Scientist: The target is a bacterial DUF2000 domain-containing protein, with this sequence: MYNENNEFLTVLSEVPTRCTIIMNSSLSGGLLANAIAVIALTAGRRHPVLLGEPLIDASGEAHPGLIPTGIPMLCTTQDDLQALRKAALEKGCDVIDFPVEGQKTKNYEEFLAITKDIPSEDMNYLGIALVGAKNKISKLTGKCEMIK

The starting design is a 75-residue minibinder: SDSDESPLTEEEEAALRAFVKNNRKALMLLRKQYPEPDGILPPRTLRAYKKALAKYGLRKNPYFMLKEVYKRMDQ

The predicted pose of the binder on its target:
């Protein structure tokens, strides 16, 4: 039996097991908490495999599954966020990013409109989530600090 | 163009079944990770999937094809 190289199987065999969120160190309080929640919501939608099995209580009631590994939460500077995003994409991680304009606009329609006028190289971020293999993410985020 | 709703030809059907047979392990992993065929695939995953389809001449909309792929995995 002769097997050829299978890029498709190779990519799919890299099941994402880690979601790490890295926030702009300038953010704090409720704005920080909200931005993390928004990013995490999108990450869960894009990567449902990150979630664990439902939790079954003593009455047999199922509670929605949660991410078993937790979500490490780090911070770094604006410039480092841009560089980190680029490096993560190059290494094959998925990136969920939250542009700064999301906290400057009153609704999603306005957010969509203003984003159309910004080149990718000029984007600034409140934070990002990296989704992928634990070892890749750990190497990419080694210089980031813990939030607080 | 506008072929997303067109029925698969006999040739396309045969190619699709060969694709499913020859890529079973990868497709089982794909469905485990993305069980809803109308969900959005991350760019790297989408690119690899499209390349794999293209080896079988299957160049229709990849999300339309994903529905057809998952259907045949159950057969």
């Amino acid at each position: 039996m002769y097997n050829e190289n299978n890029e498709f199987l190779t990519v799919l065999s890299e099941v994402p097991t880690r979601c790490t969120i890295i926030m702009n160190s300038s953010l704090s309080g409720g704005l920080l908490a909200n931005a993390i929640a928004v990013i995490a919501l999108t990450a869960g939608r894009r990567h449902p495999v990150l979630l664990g099995e439902p939790l079954i209580d003593a009455s047999g009631e199922a509670h929605p599954g949660l991410i078993p590994t937790g979500i490490p939460m780090l911070c770094t500077t604006q410039d480092d966020l841009q560089a980190l995003r680029k490096a993560a994409l190059e290494k094959g991680c998925d990136v969920i990013d939250f542009p700064v304009e999301g906290q400057k606009t009153k609704n999603y329609e306005e957010f969509l409109a203003i984003t159309k006028d910004i080149p990718s190289e000029d984007m600034n971020y409140l934070g990002i989530a990296l989704v992928g293999a634990k070892n890749k993410i750990s190497k990419l985020t080694g210089k980031c600090e813990m939030i607080k | 163009s506008d072929s997303d709703e067109s029925p698969l030809t006999e040739e396309e059907e045969a190619a699709l079944r060969a694709f499913v047979k020859n890529n079973r392990k990868a497709l089982m992993l794909l469905r485990k990770q993305y069980p809803e065929p109308d969900g959005i695939l991350p760019p790297r995953t989408l690119r690899a999937y499209k390349k794999a389809l293209a080896k079988y001449g299957l160049r229709k909309n990849p999300y339309f094809m994903l529905k057809e792929v998952y259907k045949r995995m159950d057969q």

How does it sit?

Colleague: Two binder helices cover a hydrophobic, helical patch of the target. Target Phe8 is central, meeting binder Asn23, Ala26, Leu27, Ala48, Tyr49 and Ala52, while binder Leu29 and Leu30 lie against target Leu12. Binder Arg44 and Lys51 form salt bridges with target Glu14 and Glu7, respectively. All structures and outcomes here are computed predictions, not measurements of binding.

Scientist: What happens with glutamine 33 to tryptophan plus alanine 48 to tyrosine?

Colleague: The predicted effect is negative. Gln33, in the first helix, hydrogen-bonds to the target's Leu12 backbone, and Ala48, in the second, fits against target Phe8 and Val11. The mutant cannot be placed reliably, and either large ring might crowd the interface.

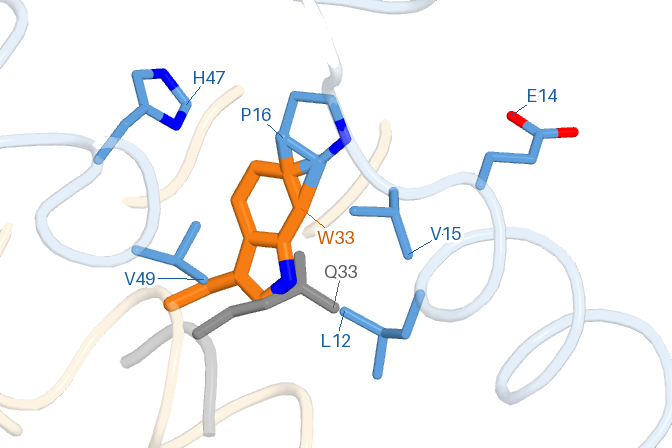
Glutamine 33 to tryptophan near target Leu12, Val15 and Val49, with the old side chain gray, the new one orange and target residues blue. Here and below, any dashes link polar atoms that lie close in one sampled model; the text counts only contacts that most of the models share.

Scientist: And alanine 26 to arginine?

Colleague: That has a negative predicted effect. Ala26 nestles against target Phe8 and Leu9, and with arginine the docking becomes uncertain. A long, charged side chain probably suits this snug, greasy spot poorly.

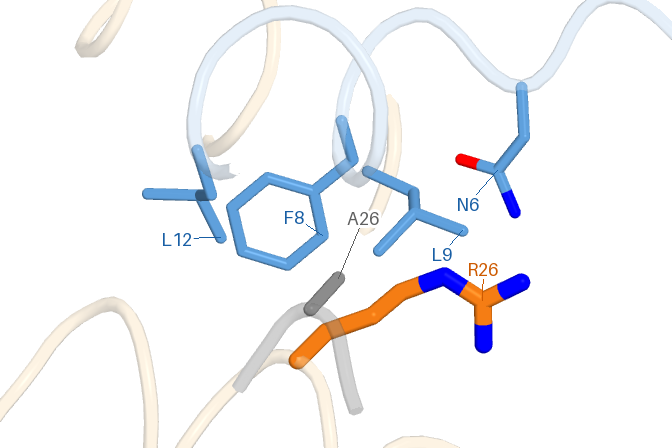
Alanine 26 to arginine, with target Phe8, Leu9 and Leu12.

Scientist: What about proline 42 to arginine?

Colleague: The prediction is negative. Pro42, in the loop before the second helix, rests on target His47 and Asp94. Arginine could in principle pair with that aspartate, but no dependable arrangement emerges. Its charge may be unwelcome so near target Arg46.

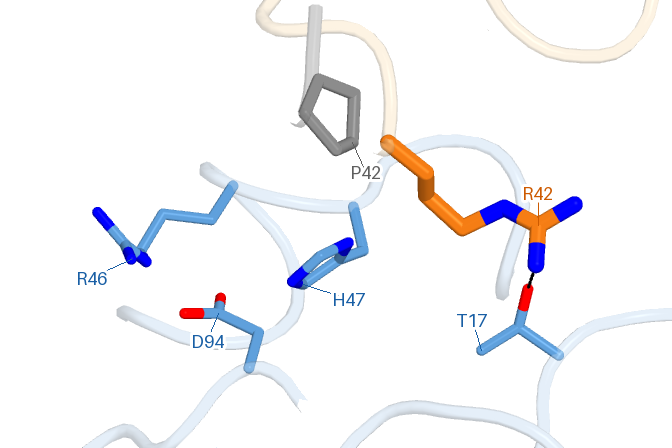
Proline 42 to arginine beside target Arg46, His47 and Asp94.

Scientist: Take glutamine 33 to glutamate with arginine 44 to serine.

Colleague: Together their predicted effect is negative, and the mutant's position is unclear. Glutamate lacks the amide that lets Gln33 donate a hydrogen bond to the target backbone. Serine cannot reproduce the second-helix arginine's salt bridge to target Glu14 and offers less to pack against Val11. Either loss could matter.

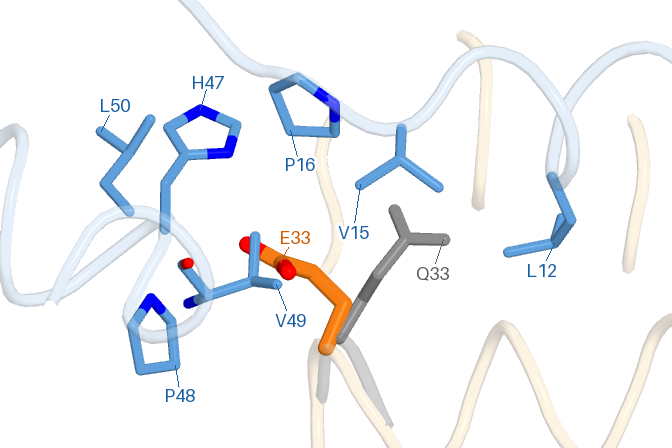
Glutamine 33 to glutamate near target Leu12 and Val15, with the mutant laid onto the earlier design's pose.

Scientist: How about arginine 44 to glutamine and tyrosine 49 to glutamate?

Colleague: The predicted effect is strongly negative, with no trustworthy placement. Position 44 loses its charge, while the Tyr49 ring lying against target Phe8 gives way to an acid. Charge beside that hydrophobic ring is a plausible culprit, though the mutations aren't separated.

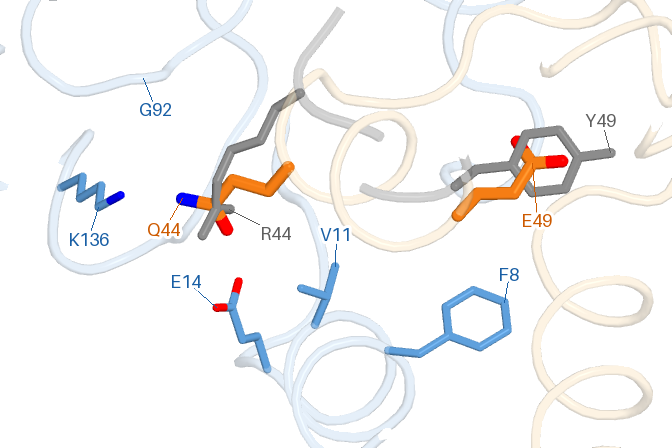
Arginine 44 to glutamine and tyrosine 49 to glutamate, with target Phe8, Val11 and Glu14.

Scientist: Alanine 26 to leucine, together with glycine 39 to tyrosine?

Colleague: This pair is negative in the predictions and leaves the docking unresolved. Leucine matches the chemistry of target Phe8 and Leu9 but may be too big. Gly39 only grazes target Arg45, yet replacing it could restrict the binder's loop.

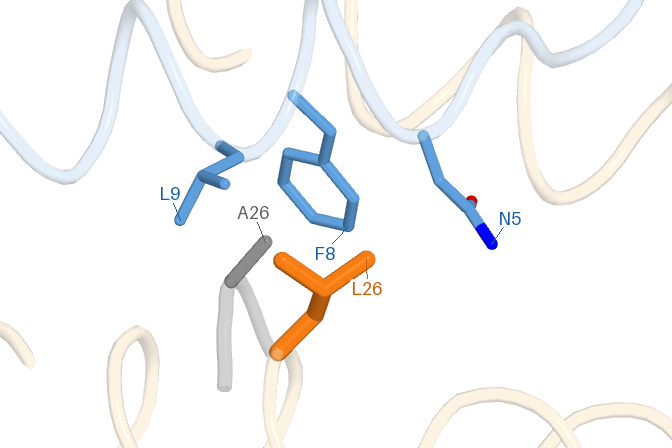
Alanine 26 to leucine beside target Asn5, Phe8 and Leu9.

Scientist: What if alanine 26 to leucine comes with proline 42 to arginine?

Colleague: The predicted effect is again negative. Neither the fit against target Phe8 nor that against His47 and Asp94 can be recovered with confidence. Arg42 is unfavorable alone, so this says little about leucine.

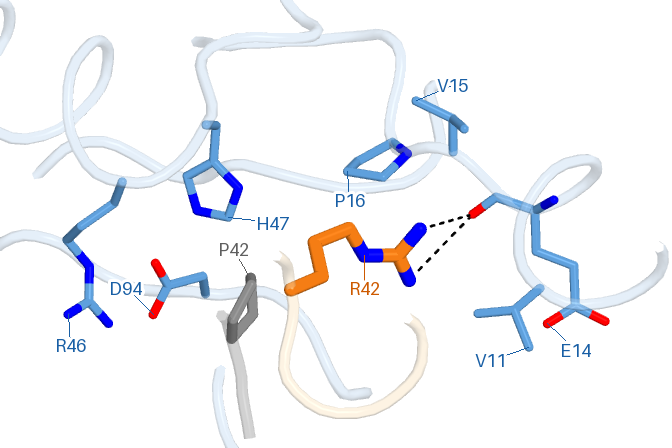
Proline 42 to arginine, with target Val15, Arg46, His47 and Asp94.

Scientist: And proline 42 to isoleucine with alanine 48 to valine?

Colleague: The predicted effect is about neutral. Ile42 keeps target His47 and Asp94 and adds Arg46; Val48 keeps Phe8 and Val11 and adds Glu7. Binder Arg47 also gains a salt bridge to target Glu7. Modest hydrophobic replacements seem tolerated, but extra contacts bring no advantage, so the starting design remains the current lead.

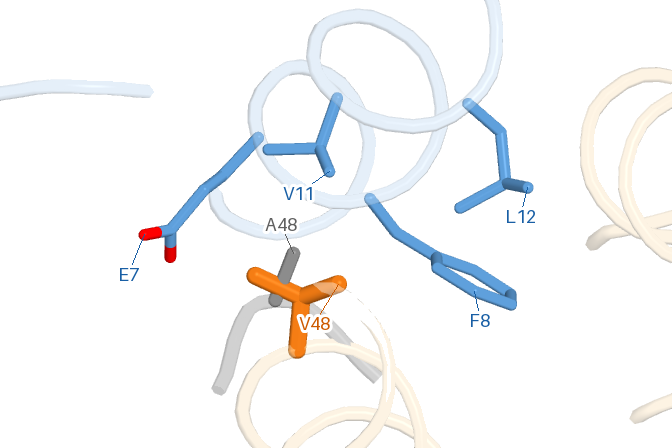
Alanine 48 to valine among target Glu7, Phe8, Val11 and Leu12.

Scientist: What do leucine 30 to tyrosine and tyrosine 34 to leucine do?

Colleague: They have a large negative predicted effect. Leu30 sits against target Leu12, while Tyr34, in the loop, just brushes target Arg46 and His47. The mutant has no settled position. Tyrosine may overfill the space by Leu12, although losing the loop's ring could also contribute.

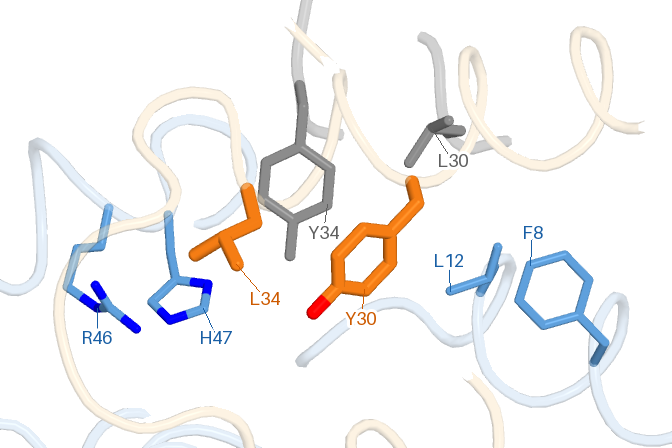
Leucine 30 to tyrosine and tyrosine 34 to leucine, with target Phe8, Leu12, Arg46 and His47.

Scientist: Consider asparagine 23 to leucine plus proline 43 to tyrosine.

Colleague: Negative is the predicted direction. Asn23 borders target Phe8, and Pro43, starting the second helix, lightly touches target Arg46 and Asp94. Leucine looks reasonable beside phenylalanine, but the modelled complex is too uncertain to show what goes amiss.

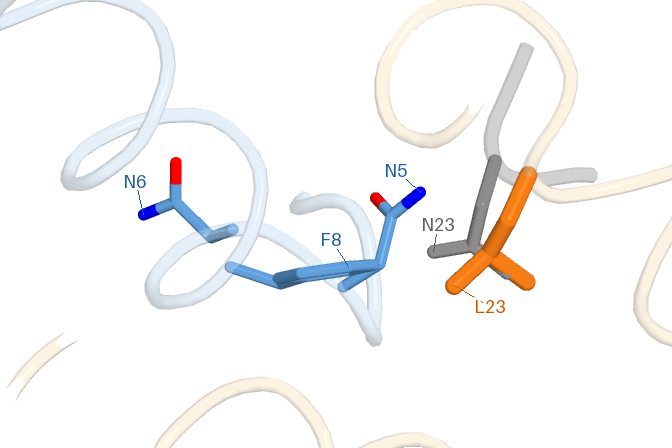
Asparagine 23 to leucine near target Asn5, Asn6 and Phe8.

Scientist: What about isoleucine 40 to threonine alone?

Colleague: Its predicted effect is positive, making this mutant the current lead. This loop position only skims target Arg46 before and after, so the contacts don't explain the gain. A smaller, polar side chain may simply suit that charged neighbor better.

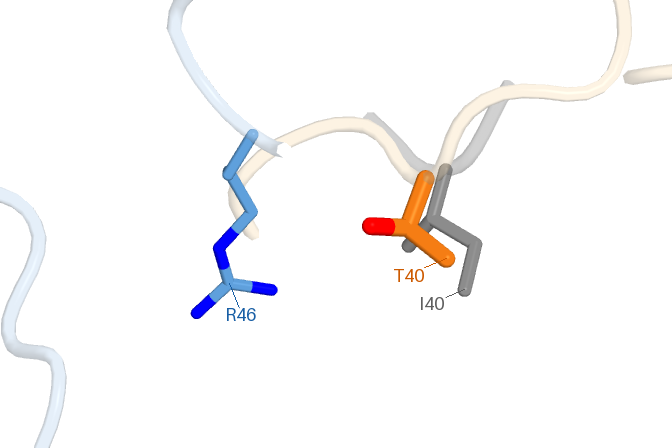
Isoleucine 40 to threonine beside target Arg46.

Scientist: On that background, glutamine 33 to tryptophan with lysine 55 to arginine?

Colleague: The effect is predicted to be negative. Trp33 lies against target Val15 and Val49 but gives up the hydrogen bond to the Leu12 backbone. Position 55, in the second helix, makes only glancing contact with target Asn5 either way. The lost bond is the likelier cause.

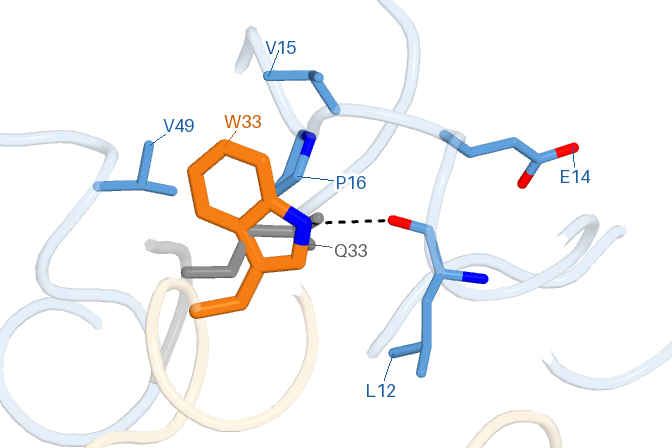
Glutamine 33 to tryptophan, with target Leu12, Val15, Pro16 and Val49.

Scientist: And alanine 18 to glutamate with methionine 73 to isoleucine?

Colleague: They give a negative predicted effect. These positions, in the first and third helices, have no consistent target contact before or after, so the interface offers no explanation.

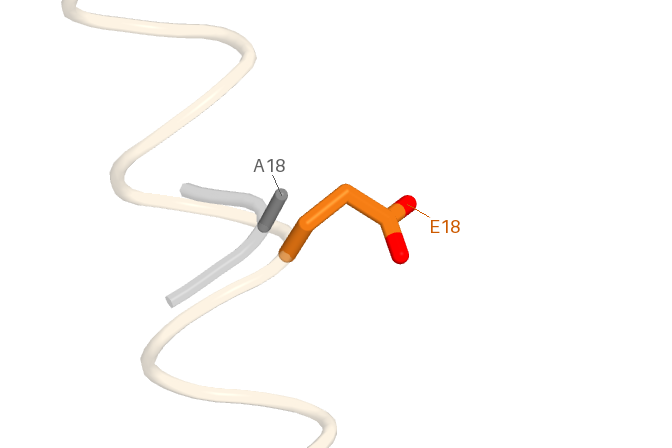
Alanine 18 to glutamate, with no target residue close enough to be drawn.

Scientist: How do arginine 44 to histidine and threonine 45 to valine fare?

Colleague: Here the predicted effect is positive, and both pass into the current lead. Arginine's contacts with target Val11 and Glu14 go, while His44 settles against target Gly92 and hydrogen-bonds to its backbone. Position 45 stays on the fringe of target Val11 and Leu12, where valine is a natural match. The new bond may outweigh the salt bridge, but neither mutation is isolated.

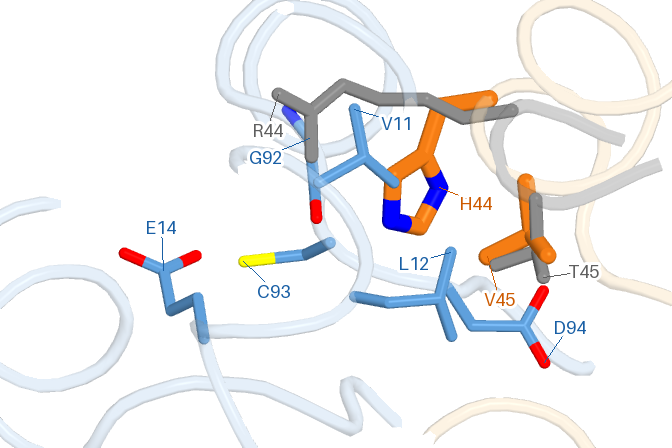
Arginine 44 to histidine and threonine 45 to valine, with target Val11, Leu12, Glu14 and Gly92.

Scientist: Then leucine 29 to valine and glutamate 36 to alanine?

Colleague: The predicted effect is sharply negative, and the docking becomes unreliable. Leu29 covers target Leu12; valine is shorter and less comfortable in a helix. Glu36, in the loop, scarcely meets target Arg45, so I suspect the leucine's loss more.

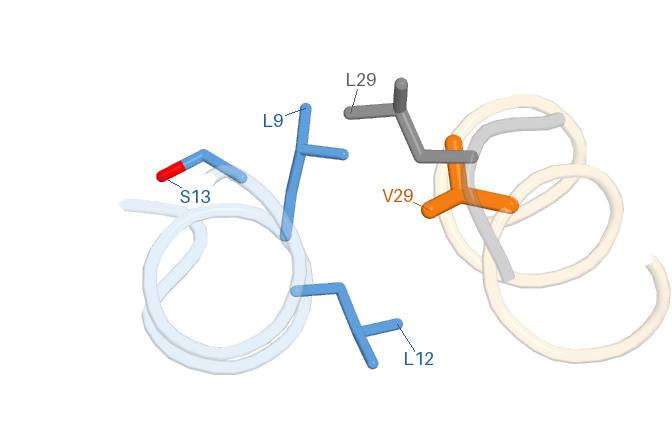
Leucine 29 to valine near target Leu9, Leu12 and Ser13.

Scientist: What of glutamine 33 to phenylalanine with histidine 44 to threonine?

Colleague: That combination is strongly negative in the predictions. Phe33 meets target Val15 and Val49 and Thr44 grazes Val11, but the hydrogen bonds to the target backbone at Leu12 and Gly92 both vanish. The binder's loop also lets go: Tyr34 leaves target His47, Pro35 leaves Pro48, and Thr40 loses a hydrogen bond it makes to Arg46 in the current lead. The two backbone bonds may help hold that loop in place.

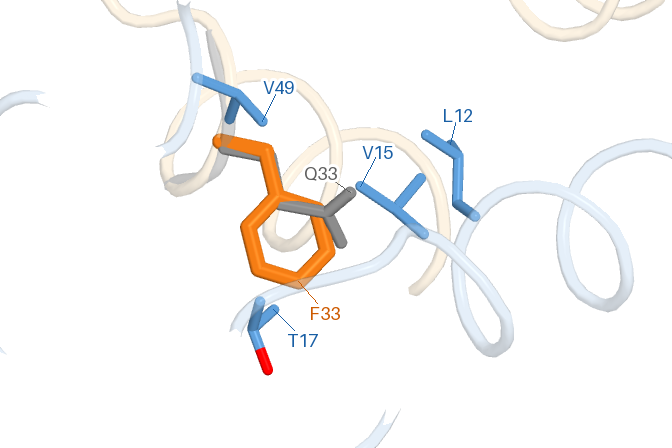
Glutamine 33 to phenylalanine near target Leu12, Val15 and Val49, with the old binder laid onto the new pose.

Scientist: Alanine 26 to glutamine, plus lysine 55 to arginine?

Colleague: The predicted effect comes out negative. Gln26 still touches target Phe8 and Leu9, but binder Asn23 loses Phe8, despite added packing along the second helix. In the current lead, Lys55 hydrogen-bonds to target Asn5 and the Glu4 backbone, whereas Arg55 merely leans on Glu4. Crowding at 26 or those missing bonds could be responsible.

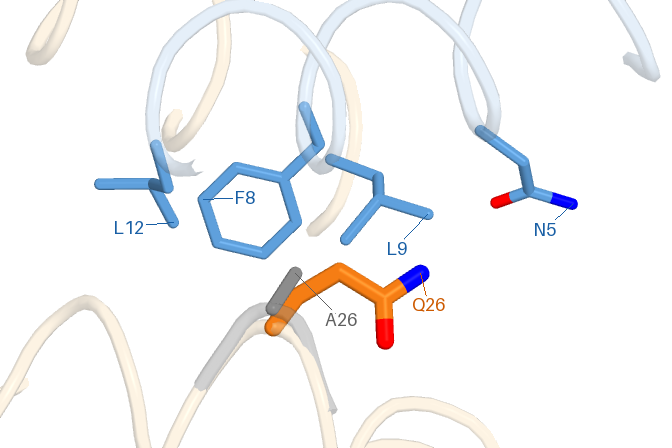
Alanine 26 to glutamine among target Asn5, Phe8, Leu9 and Leu12.

Scientist: What happens with glutamate 36 to asparagine and tyrosine 49 to phenylalanine?

Colleague: A positive predicted effect makes this the current lead. Phe49 keeps a ring against target Phe8 while shedding the hydroxyl, which may suit those hydrophobic surroundings. Asn36 drops a faint contact with target Arg45, and the backbone of binder Leu41 gains a hydrogen bond to target Arg46. Either mutation could be behind the gain.

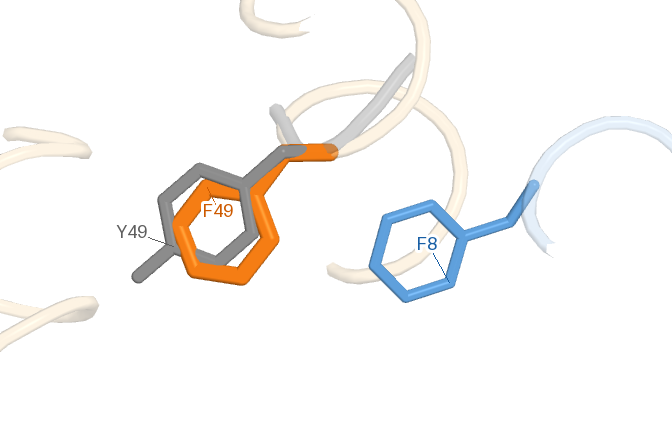
Tyrosine 49 to phenylalanine beside target Phe8.

Scientist: And serine 3 to leucine with proline 43 to leucine?

Colleague: Their predicted effect is positive, so both join the current lead. Position 3, near the binder's start, has no steady target contact either way, and Leu43 loses proline's light touch on target Leu89 and Asp94. Binder His44 now also rests against target Cys93. Removing proline might let its neighbor adjust, but the direct contacts don't account for the improvement.

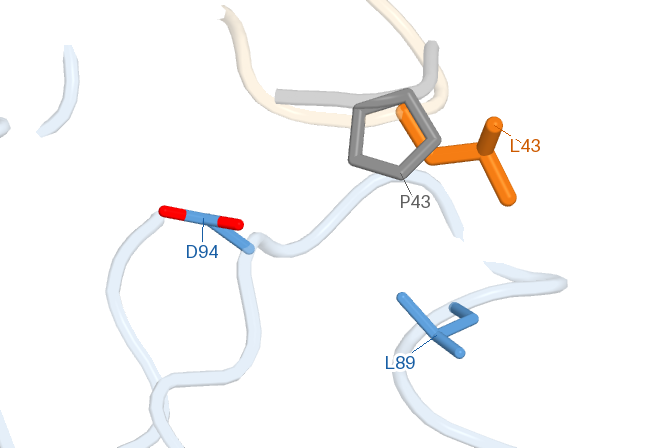
Proline 43 to leucine, with target Leu89 and Asp94.

Scientist: Which design is best overall?

Colleague: That one, with a confidently modelled interface and a strongly positive predicted effect relative to the start. It carries Leu3, Asn36, Thr40, Leu43, His44, Val45 and Phe49.

Its sequence is: SDLDESPLTEEEEAALRAFVKNNRKALMLLRKQYPNPDGTLPLHVLRAFKKALAKYGLRKNPYFMLKEVYKRMDQ

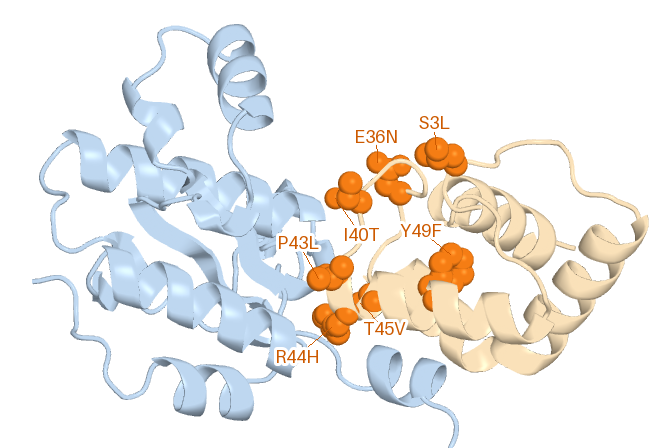
The whole final complex, with the target pale blue, the binder pale orange and side chains that differ from the start as orange spheres.

Scientist: So what does this target want from a binder?

Colleague: The predictions favor a close hydrophobic fit around target Phe8, Leu9, Val11 and Leu12. On the binder, that means small residues at 26 and 48, though valine appears tolerated at 48, leucines at 29 and 30, and an aromatic ring at 49. Asn23, Leu27 and Ala52 complete the pocket for Phe8.

Around that core, they favor well-placed polar groups: binder Gln33 and His44 bonding to the target backbone at Leu12 and Gly92, binder Thr40 and the Leu41 backbone engaging target Arg46, and binder Lys51 pairing with target Glu7.

They disfavor arginine at binder positions 26 and 42. On the less certain evidence of paired mutations, also avoid other long side chains at 26, rings replacing Gln33 or Leu30, a shorter residue at 29 and an acid at 49.